Scientist: The target is an ABM domain-containing protein from a Candidatus Dormibacteraeota bacterium: MGMPEFARLSTFDVAPDRTDDAVAFFNRTDLRDVAEAGGFRRGFWLLDRATGKGAELVIFESKTALDSAEGEEADARSHAAEAGVKLSAEQFYEVVAEGRPSGEPTPAR

The starting design is a 63-residue minibinder: SAEELKAAQRQTMGEIDVLKREEGGDPARIAQLIARLRELKAEAVRRGNPERVRIAAYVLENL

Predicted starting complex, target first:
Amino acid sequence: MGMPEFARLSTFDVAPDRTDDAVAFFNRTDLRDVAEAGGFRRGFWLLDRATGKGAELVIFESKTALDSAEGEEADARSHAAEAGVKLSAEQFYEVVAEGRPSGEPTPAR
Amino acid sequence: SAEELKAAQRQTMGEIDVLKREEGGDPARIAQLIARLRELKAEAVRRGNPERVRIAAYVLENL
């Protein structure tokens, strides 16, 4: 059927006094920058406010789409730094399974 | 134009990132792209575009 979806998992740290700035950035600027990239499918921005540790998982329709979006991600990282979000690690994965409530299956590969 | 500068910087930065993470990424090509990004930063300075200067500088500092 279609090409396997591909994901970038980024971990980050936010200073304790900047978590509101970081959340505002995720909801406004980061979403917009990522959505400008062709082939974006979905994303999750996760934050433990007590520790300032978090993760961003973004999923693209294919590895080619993910690679094509790296320029937009470079811009986003610079904007994230202004909001107090410091990237700590970045990993790339094929999406091999996805779960939903009620056991609805993920799209076949 | 300002949009062309932004697009050129984004393309250059994205290509650097892709090549750096791939096994067998050509170090000479990466060096060329880094030099290109420095040129695009200098162009942003000449045009008085502080946003594009700041972004390119951030990327160059965190390679």
């Amino acid at each position: 059927m279609g090409m396997p979806e591909f994901a970038r998992l980024s971990t980050f740290d936010v200073a304790p006094d900047r978590t509101d700035d970081a959340v505002a950035f995720f909801n406004r600027t980061d979403l917009r920058d990522v959505a400008e990239a062709g082939g974006f499918r979905r994303g999750f921005w996760l934050l433990d406010r007590a520790t300032g540790k978090g993760a961003e998982l973004v999923i693209f329709e294919s590895k080619t789409a993910l690679d094509s979006a790296e320029g937009e991600e470079a811009d986003a990282r610079s904007h994230a730094a202004e909001a107090g979000v410091k990237l700590s690690a970045e990993q790339f994965y094929e999406v091999v399974a996805e779960g939903r409530p009620s056991g609805e299956p993920t799209p076949a590969r | 134009s300002a949009e062309e500068l932004k697009a050129a910087q984004r393309q250059t930065m994205g290509e650097i990132d892709v090549l750096k993470r791939e096994e067998g990424g050509d170090p000479a090509r990466i060096a060329q792209l880094i030099a290109r990004l420095r040129e695009l930063k200098a162009e942003a300075v000449r045009r008085g575009n502080p946003e594009r200067v700041r972004i390119a500088a951030y990327v160059l500092e965190n390679l």

How does it sit?

Colleague: Its first and third helices lie against a largely acidic helical stretch of the target. From helix 1, Arg10, Asp17 and Arg21 form salt bridges, while Met13 and Val18 add packing. From helix 3, Arg52 and Arg54 pair with target Asp75 and Glu82, and Ile55 and Tyr58 rest on the same stretch. All structures and binding outcomes here are computed predictions, not measurements.

Scientist: How would binding shift if the binder took on aspartate 17 to lysine?

Colleague: It would probably not shift. The aspartate pairs with target Arg77 but sits near Glu70. Lysine reverses that, bridging to target Glu70, Glu73 and Glu90 while facing the positive Arg77. Gains and losses may cancel, so the starting design remains our template, the best so far.

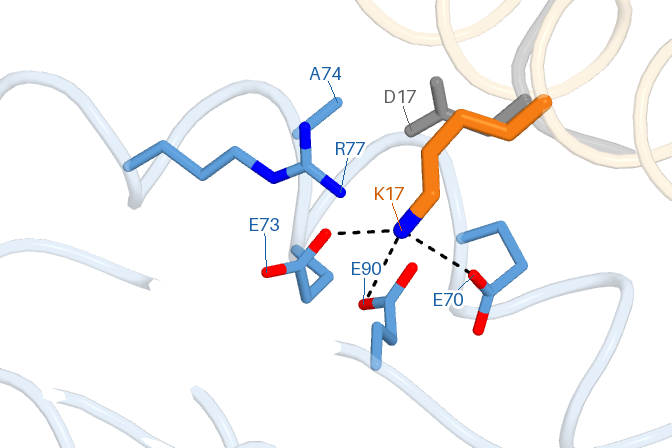
Binder aspartate 17 (gray) to lysine (orange), with target Glu70, Glu73, Arg77 and Glu90 in blue. Here and below, any dashes link polar atoms that lie close in one sampled model; the text counts only contacts that most of the models share.

Scientist: Is arginine 10 to isoleucine deleterious to binding?

Colleague: No, it is predicted to be advantageous, and it joins the template. Isoleucine gives up the salt bridge to target Asp75 but still lies against Gly71, Glu72 and Asp75, and binder Met13 now reaches Asp75 too. A compact side chain may fit better over the target's glycine, where the backbone is exposed.

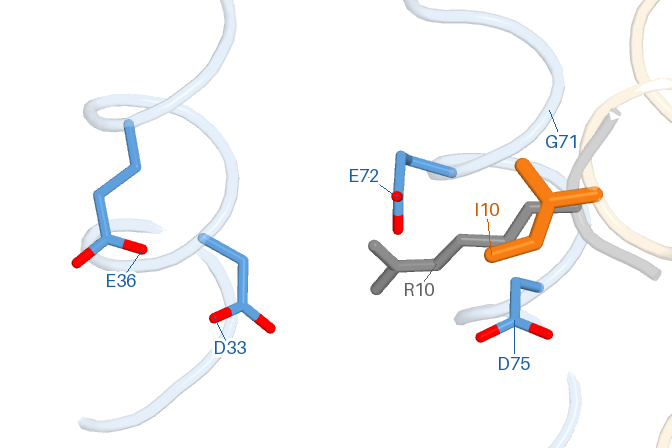
Binder arginine 10 to isoleucine, with target Gly71, Glu72 and Asp75.

Scientist: What happens if we go with valine 18 to isoleucine?

Colleague: Predicted binding is roughly unchanged. Valine touches target Asp67 and Glu70, and isoleucine only Asp67. The extra carbon seems to buy nothing, so valine stays.

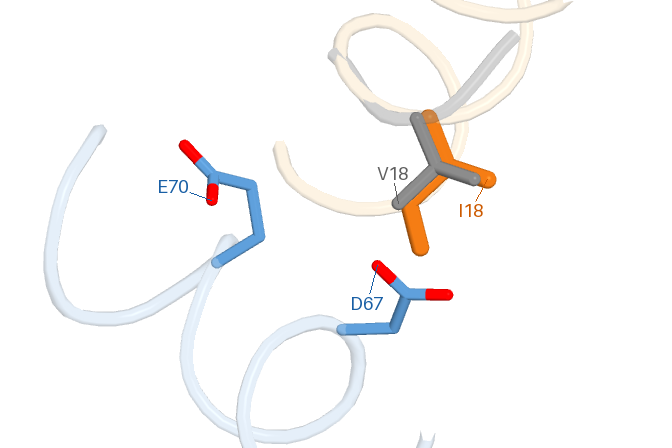
Binder valine 18 to isoleucine, with target Asp67 and Glu70.

Scientist: What's the effect of arginine 52 to histidine together with asparagine 62 to glycine?

Colleague: Negative, and strongly so in the prediction. No reliable bound arrangement emerges. Histidine, shorter and mostly neutral, probably cannot replace arginine's salt bridge to target Asp75. Binder Asn62 has no steady target contact, but glycine could loosen the end of helix 3. The blame can't be divided, and neither mutation is kept.

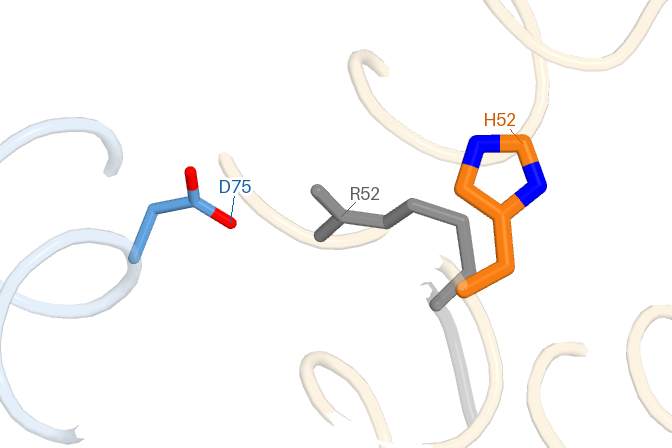
Binder arginine 52 to histidine, overlaid on the template's pose, with target Asp75.

Scientist: Does the arginine 52 to tyrosine variant bind more tightly than the template?

Colleague: No, it is expected to bind far less tightly, and its placement becomes uncertain. This mutation stands alone, which suggests that the charge pairing with target Asp75 matters and a neutral ring cannot substitute. Arginine stays.

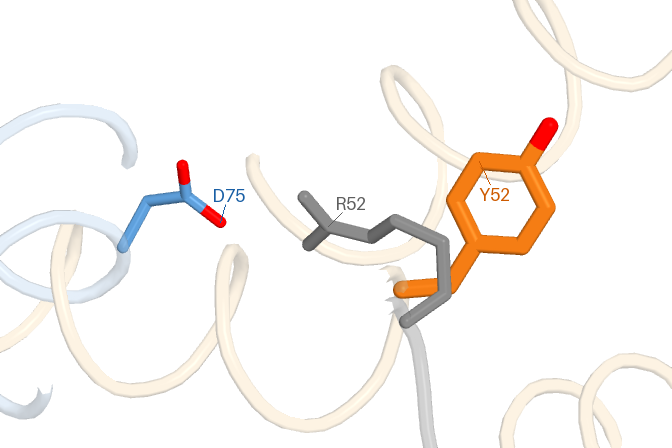
Binder arginine 52 to tyrosine, overlaid on the template's pose, with target Asp75.

Scientist: Any binding benefit from tyrosine 58 to asparagine?

Colleague: None. It's a large predicted liability, leaving no convincing complex. The tyrosine on helix 3 spreads across target Arg77, Ser78 and Ala81, a surface that small, polar asparagine probably cannot cover.

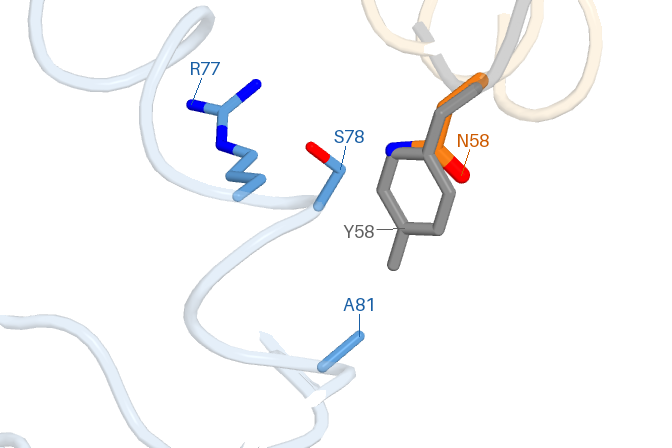
Binder tyrosine 58 to asparagine, overlaid on the template's pose, with target Arg77, Ser78 and Ala81.

Scientist: How would binding shift with isoleucine 10 to phenylalanine?

Colleague: It would likely weaken sharply, and the binder can no longer be placed with confidence. Isoleucine fits against target Gly71, Glu72 and Asp75, where a rigid ring may be too bulky. The template keeps isoleucine.

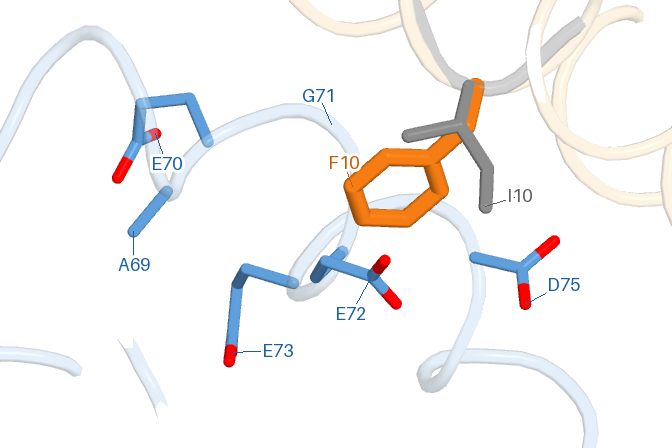
Binder isoleucine 10 to phenylalanine, overlaid on the template's pose, with target Gly71, Glu72 and Asp75.

Scientist: Is isoleucine 10 to asparagine, combined with tyrosine 58 to glutamate, deleterious?

Colleague: Yes, severely so by prediction, with no dependable docking. Both helices trade a packing side chain for a more polar one, isoleucine over target Gly71 and tyrosine over target Arg77, Ser78 and Ala81. Either could hurt, and this variant doesn't separate them. Both are dropped.

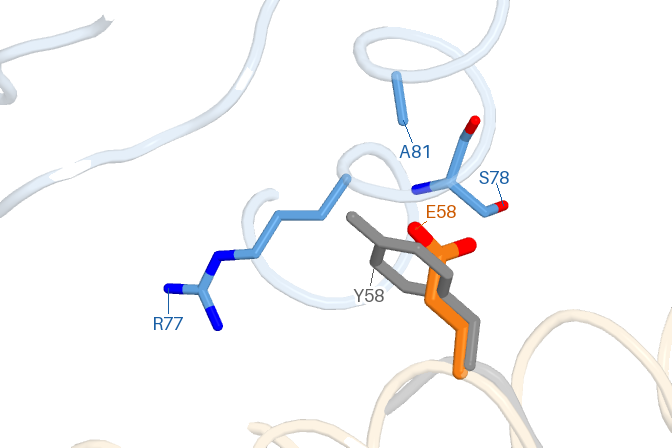
Binder tyrosine 58 to glutamate, overlaid on the template's pose, with target Arg77, Ser78 and Ala81.

Scientist: What happens if we go with asparagine 62 to glutamate?

Colleague: Modelled binding gets much weaker, and the binder's position is unresolved. The asparagine, near the binder's C-terminus, makes no lasting contact with the target, so the contacts don't explain this loss. Asparagine stays.

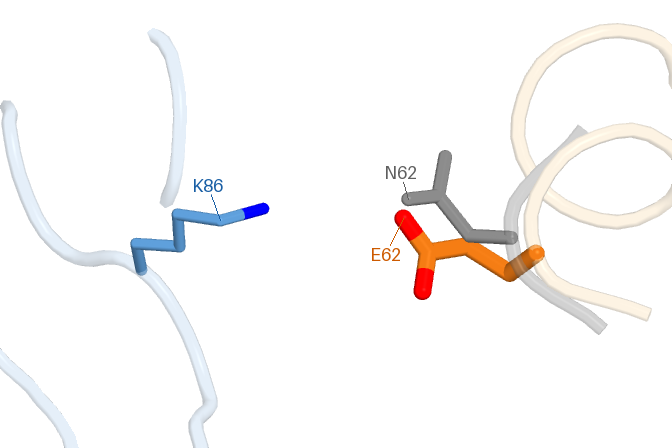
Binder asparagine 62 to glutamate, overlaid on the template's pose, with target Lys86.

Scientist: What's the effect of proline 50 to threonine plus valine 59 to phenylalanine?

Colleague: Positive, as predicted, and both enter the template. Valine only grazes target Ala74, whereas phenylalanine settles against it, plausibly burying its methyl group. Binder position 50, also in helix 3, has no steady target contact either way, though replacing proline could alter the backbone. Neither mutation can take the credit alone.

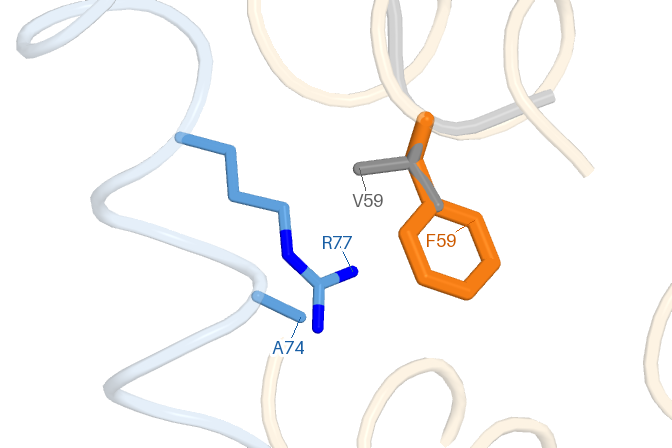
Binder valine 59 to phenylalanine, with target Ala74 and Arg77.

Scientist: On this template, does the aspartate 17 to lysine variant bind more tightly?

Colleague: Yes, it is now predicted to, and lysine is carried forward. It again exchanges the bridge to target Arg77 for bridges to Glu70, Glu73 and Glu90, while binder Arg21 lets go of Glu70. A positive charge suits that acidic cluster, yet the same mutation is neutral on the starting design. The binder's changes at 10, 50 and 59 presumably account for the difference, though the contacts don't show how.

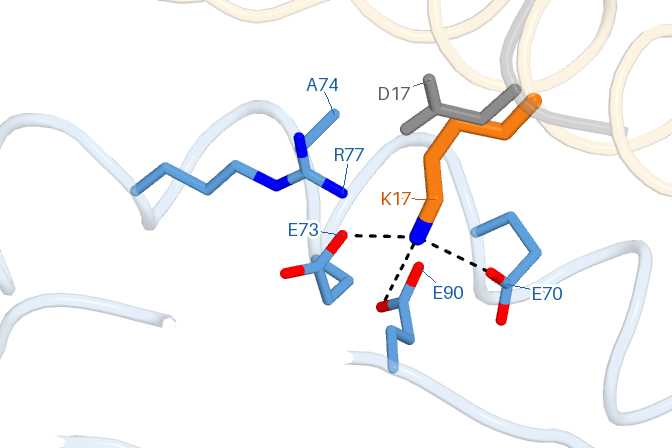
Binder aspartate 17 to lysine, with target Glu70, Glu73, Arg77 and Glu90.

Scientist: Any benefit from lysine 6 to phenylalanine?

Colleague: None. It's a major computed liability, so lysine stays. Either side chain only brushes target Asp75 from helix 1. Elsewhere, binder Lys17 loses its bridge to target Glu73 and its proximity to Arg77, and binder Tyr58 comes away from that arginine. The mutation may disturb how the whole binder sits.

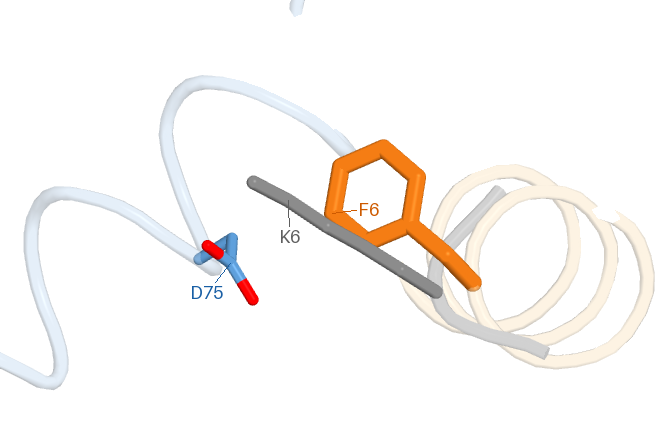
Binder lysine 6 to phenylalanine, with target Asp75.

Scientist: How would binding shift with isoleucine 10 to asparagine by itself?

Colleague: It would likely weaken. Asparagine still touches target Gly71 and Asp75, but hydrogen-bonds to Glu72 in place of packing against it, and binder Val18 loses touch with target Glu70. A hydrogen bond that competes with water may not repay the lost nonpolar contact.

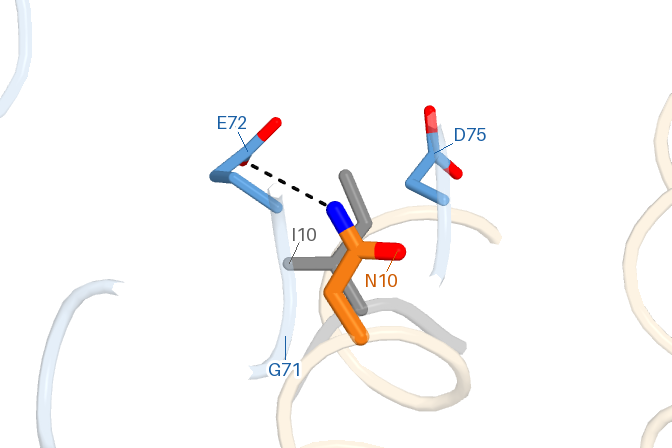
Binder isoleucine 10 to asparagine, with target Gly71, Glu72 and Asp75.

Scientist: Is isoleucine 10 to valine deleterious?

Colleague: No, it is predicted to be neutral. Valine keeps the packing against target Gly71, Glu72 and Asp75, so a compact, branched, nonpolar side chain seems sufficient. With no gain, the template retains isoleucine.

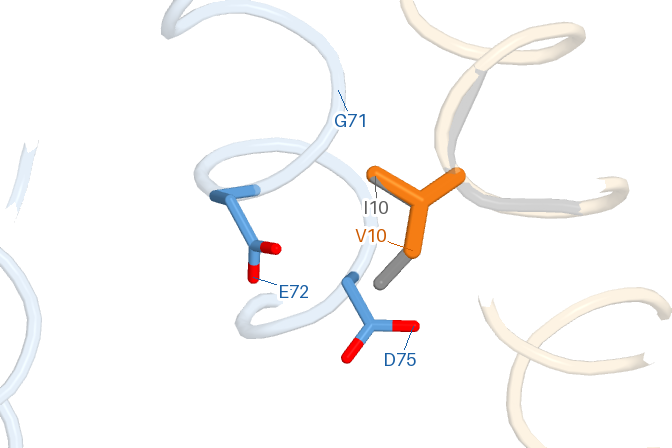
Binder isoleucine 10 to valine, with target Gly71, Glu72 and Asp75.

Scientist: What happens with isoleucine 55 to valine?

Colleague: Nothing really; computed binding is about the same. Both residues rest against target Asp75 from helix 3, so isoleucine's extra carbon appears dispensable. The template is unchanged.

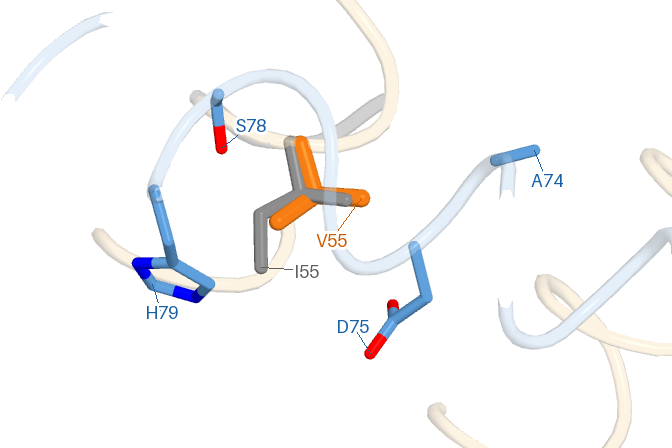
Binder isoleucine 55 to valine, with target Ala74, Asp75, Ser78 and His79.

Scientist: And the effect of arginine 21 to lysine?

Colleague: Neutral, by prediction. Lysine preserves the salt bridge to target Asp67 and the contact with Phe92, and no longer sits close to the target's like-charged Lys63. Either long, positive side chain seems to serve, and arginine stays.

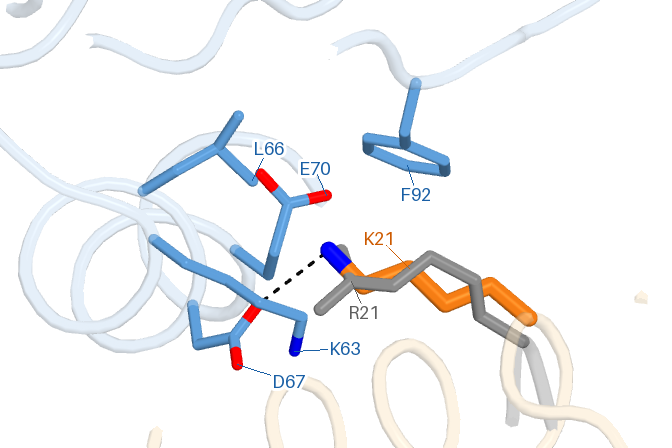
Binder arginine 21 to lysine, with target Lys63, Asp67 and Phe92.

Scientist: Does arginine 52 to tyrosine give tighter binding on the current template?

Colleague: No, expected binding is again far weaker, with no trustworthy bound structure. The mutations adopted in between apparently cannot make up for removing arginine's bridge to target Asp75.

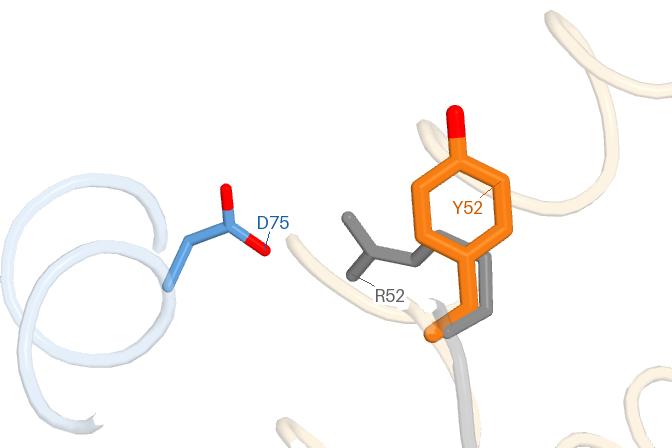
Binder arginine 52 to tyrosine, overlaid on the template's pose, with target Asp75.

Scientist: Any binding benefit from isoleucine 10 to tyrosine?

Colleague: None. It's a large predicted liability. Tyrosine touches target Gly71, Glu72 and Asp75 just as isoleucine does, so the contacts alone don't explain it. Taken with phenylalanine, it suggests that aromatic rings fit this spot poorly.

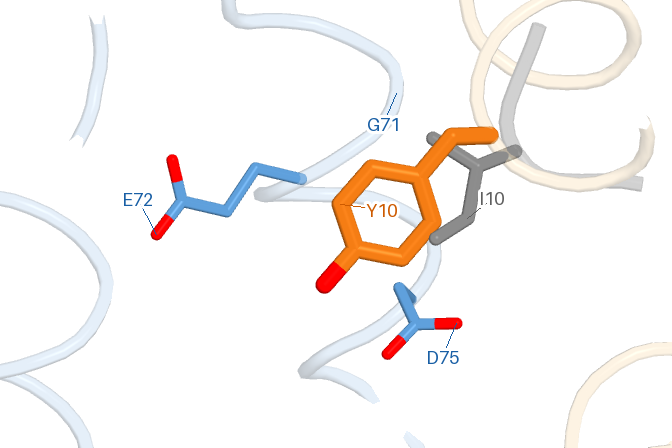
Binder isoleucine 10 to tyrosine, with target Gly71, Glu72 and Asp75.

Scientist: Which design comes out best overall?

Colleague: The one combining arginine 10 to isoleucine, aspartate 17 to lysine, proline 50 to threonine and valine 59 to phenylalanine. It is predicted to bind far better than the start, with a confidently modelled interface. Its sequence is: SAEELKAAQIQTMGEIKVLKREEGGDPARIAQLIARLRELKAEAVRRGNTERVRIAAYFLENL

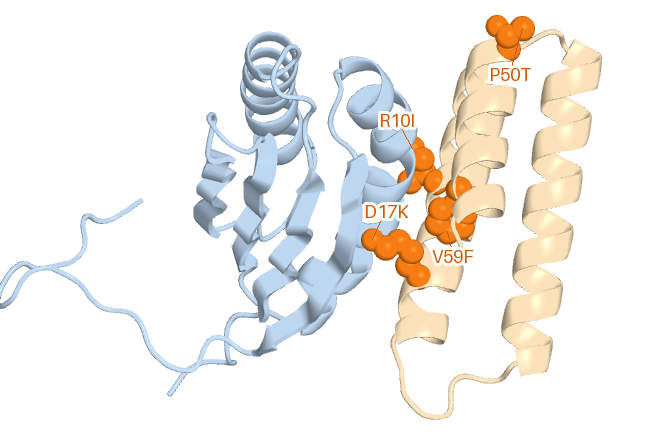
The final complex, with the target pale blue, the binder pale orange and the side chains that differ from the start as orange spheres.

Scientist: So what does this target want from a binder?

Colleague: The predictions favor positive charges aimed at its acidic residues, with well-sized packing groups between them. On binder helix 1, that means isoleucine or valine at 10, over target Gly71, and arginine or lysine at 21, facing target Asp67. Lysine at 17 reaches the target's Glu70, Glu73 and Glu90, though it helps only with the other adopted mutations in place.

On binder helix 3, they favor arginine at 52 and isoleucine or valine at 55, both against target Asp75, and tyrosine at 58 across target Arg77, Ser78 and Ala81. Phenylalanine at 59, on target Ala74, is favored together with threonine at 50.

They argue against aromatic residues or asparagine at binder position 10, tyrosine at 52 and asparagine at 58. Phenylalanine at 6 and glutamate at 62 are also best avoided, even though the original residues there make little contact with the target.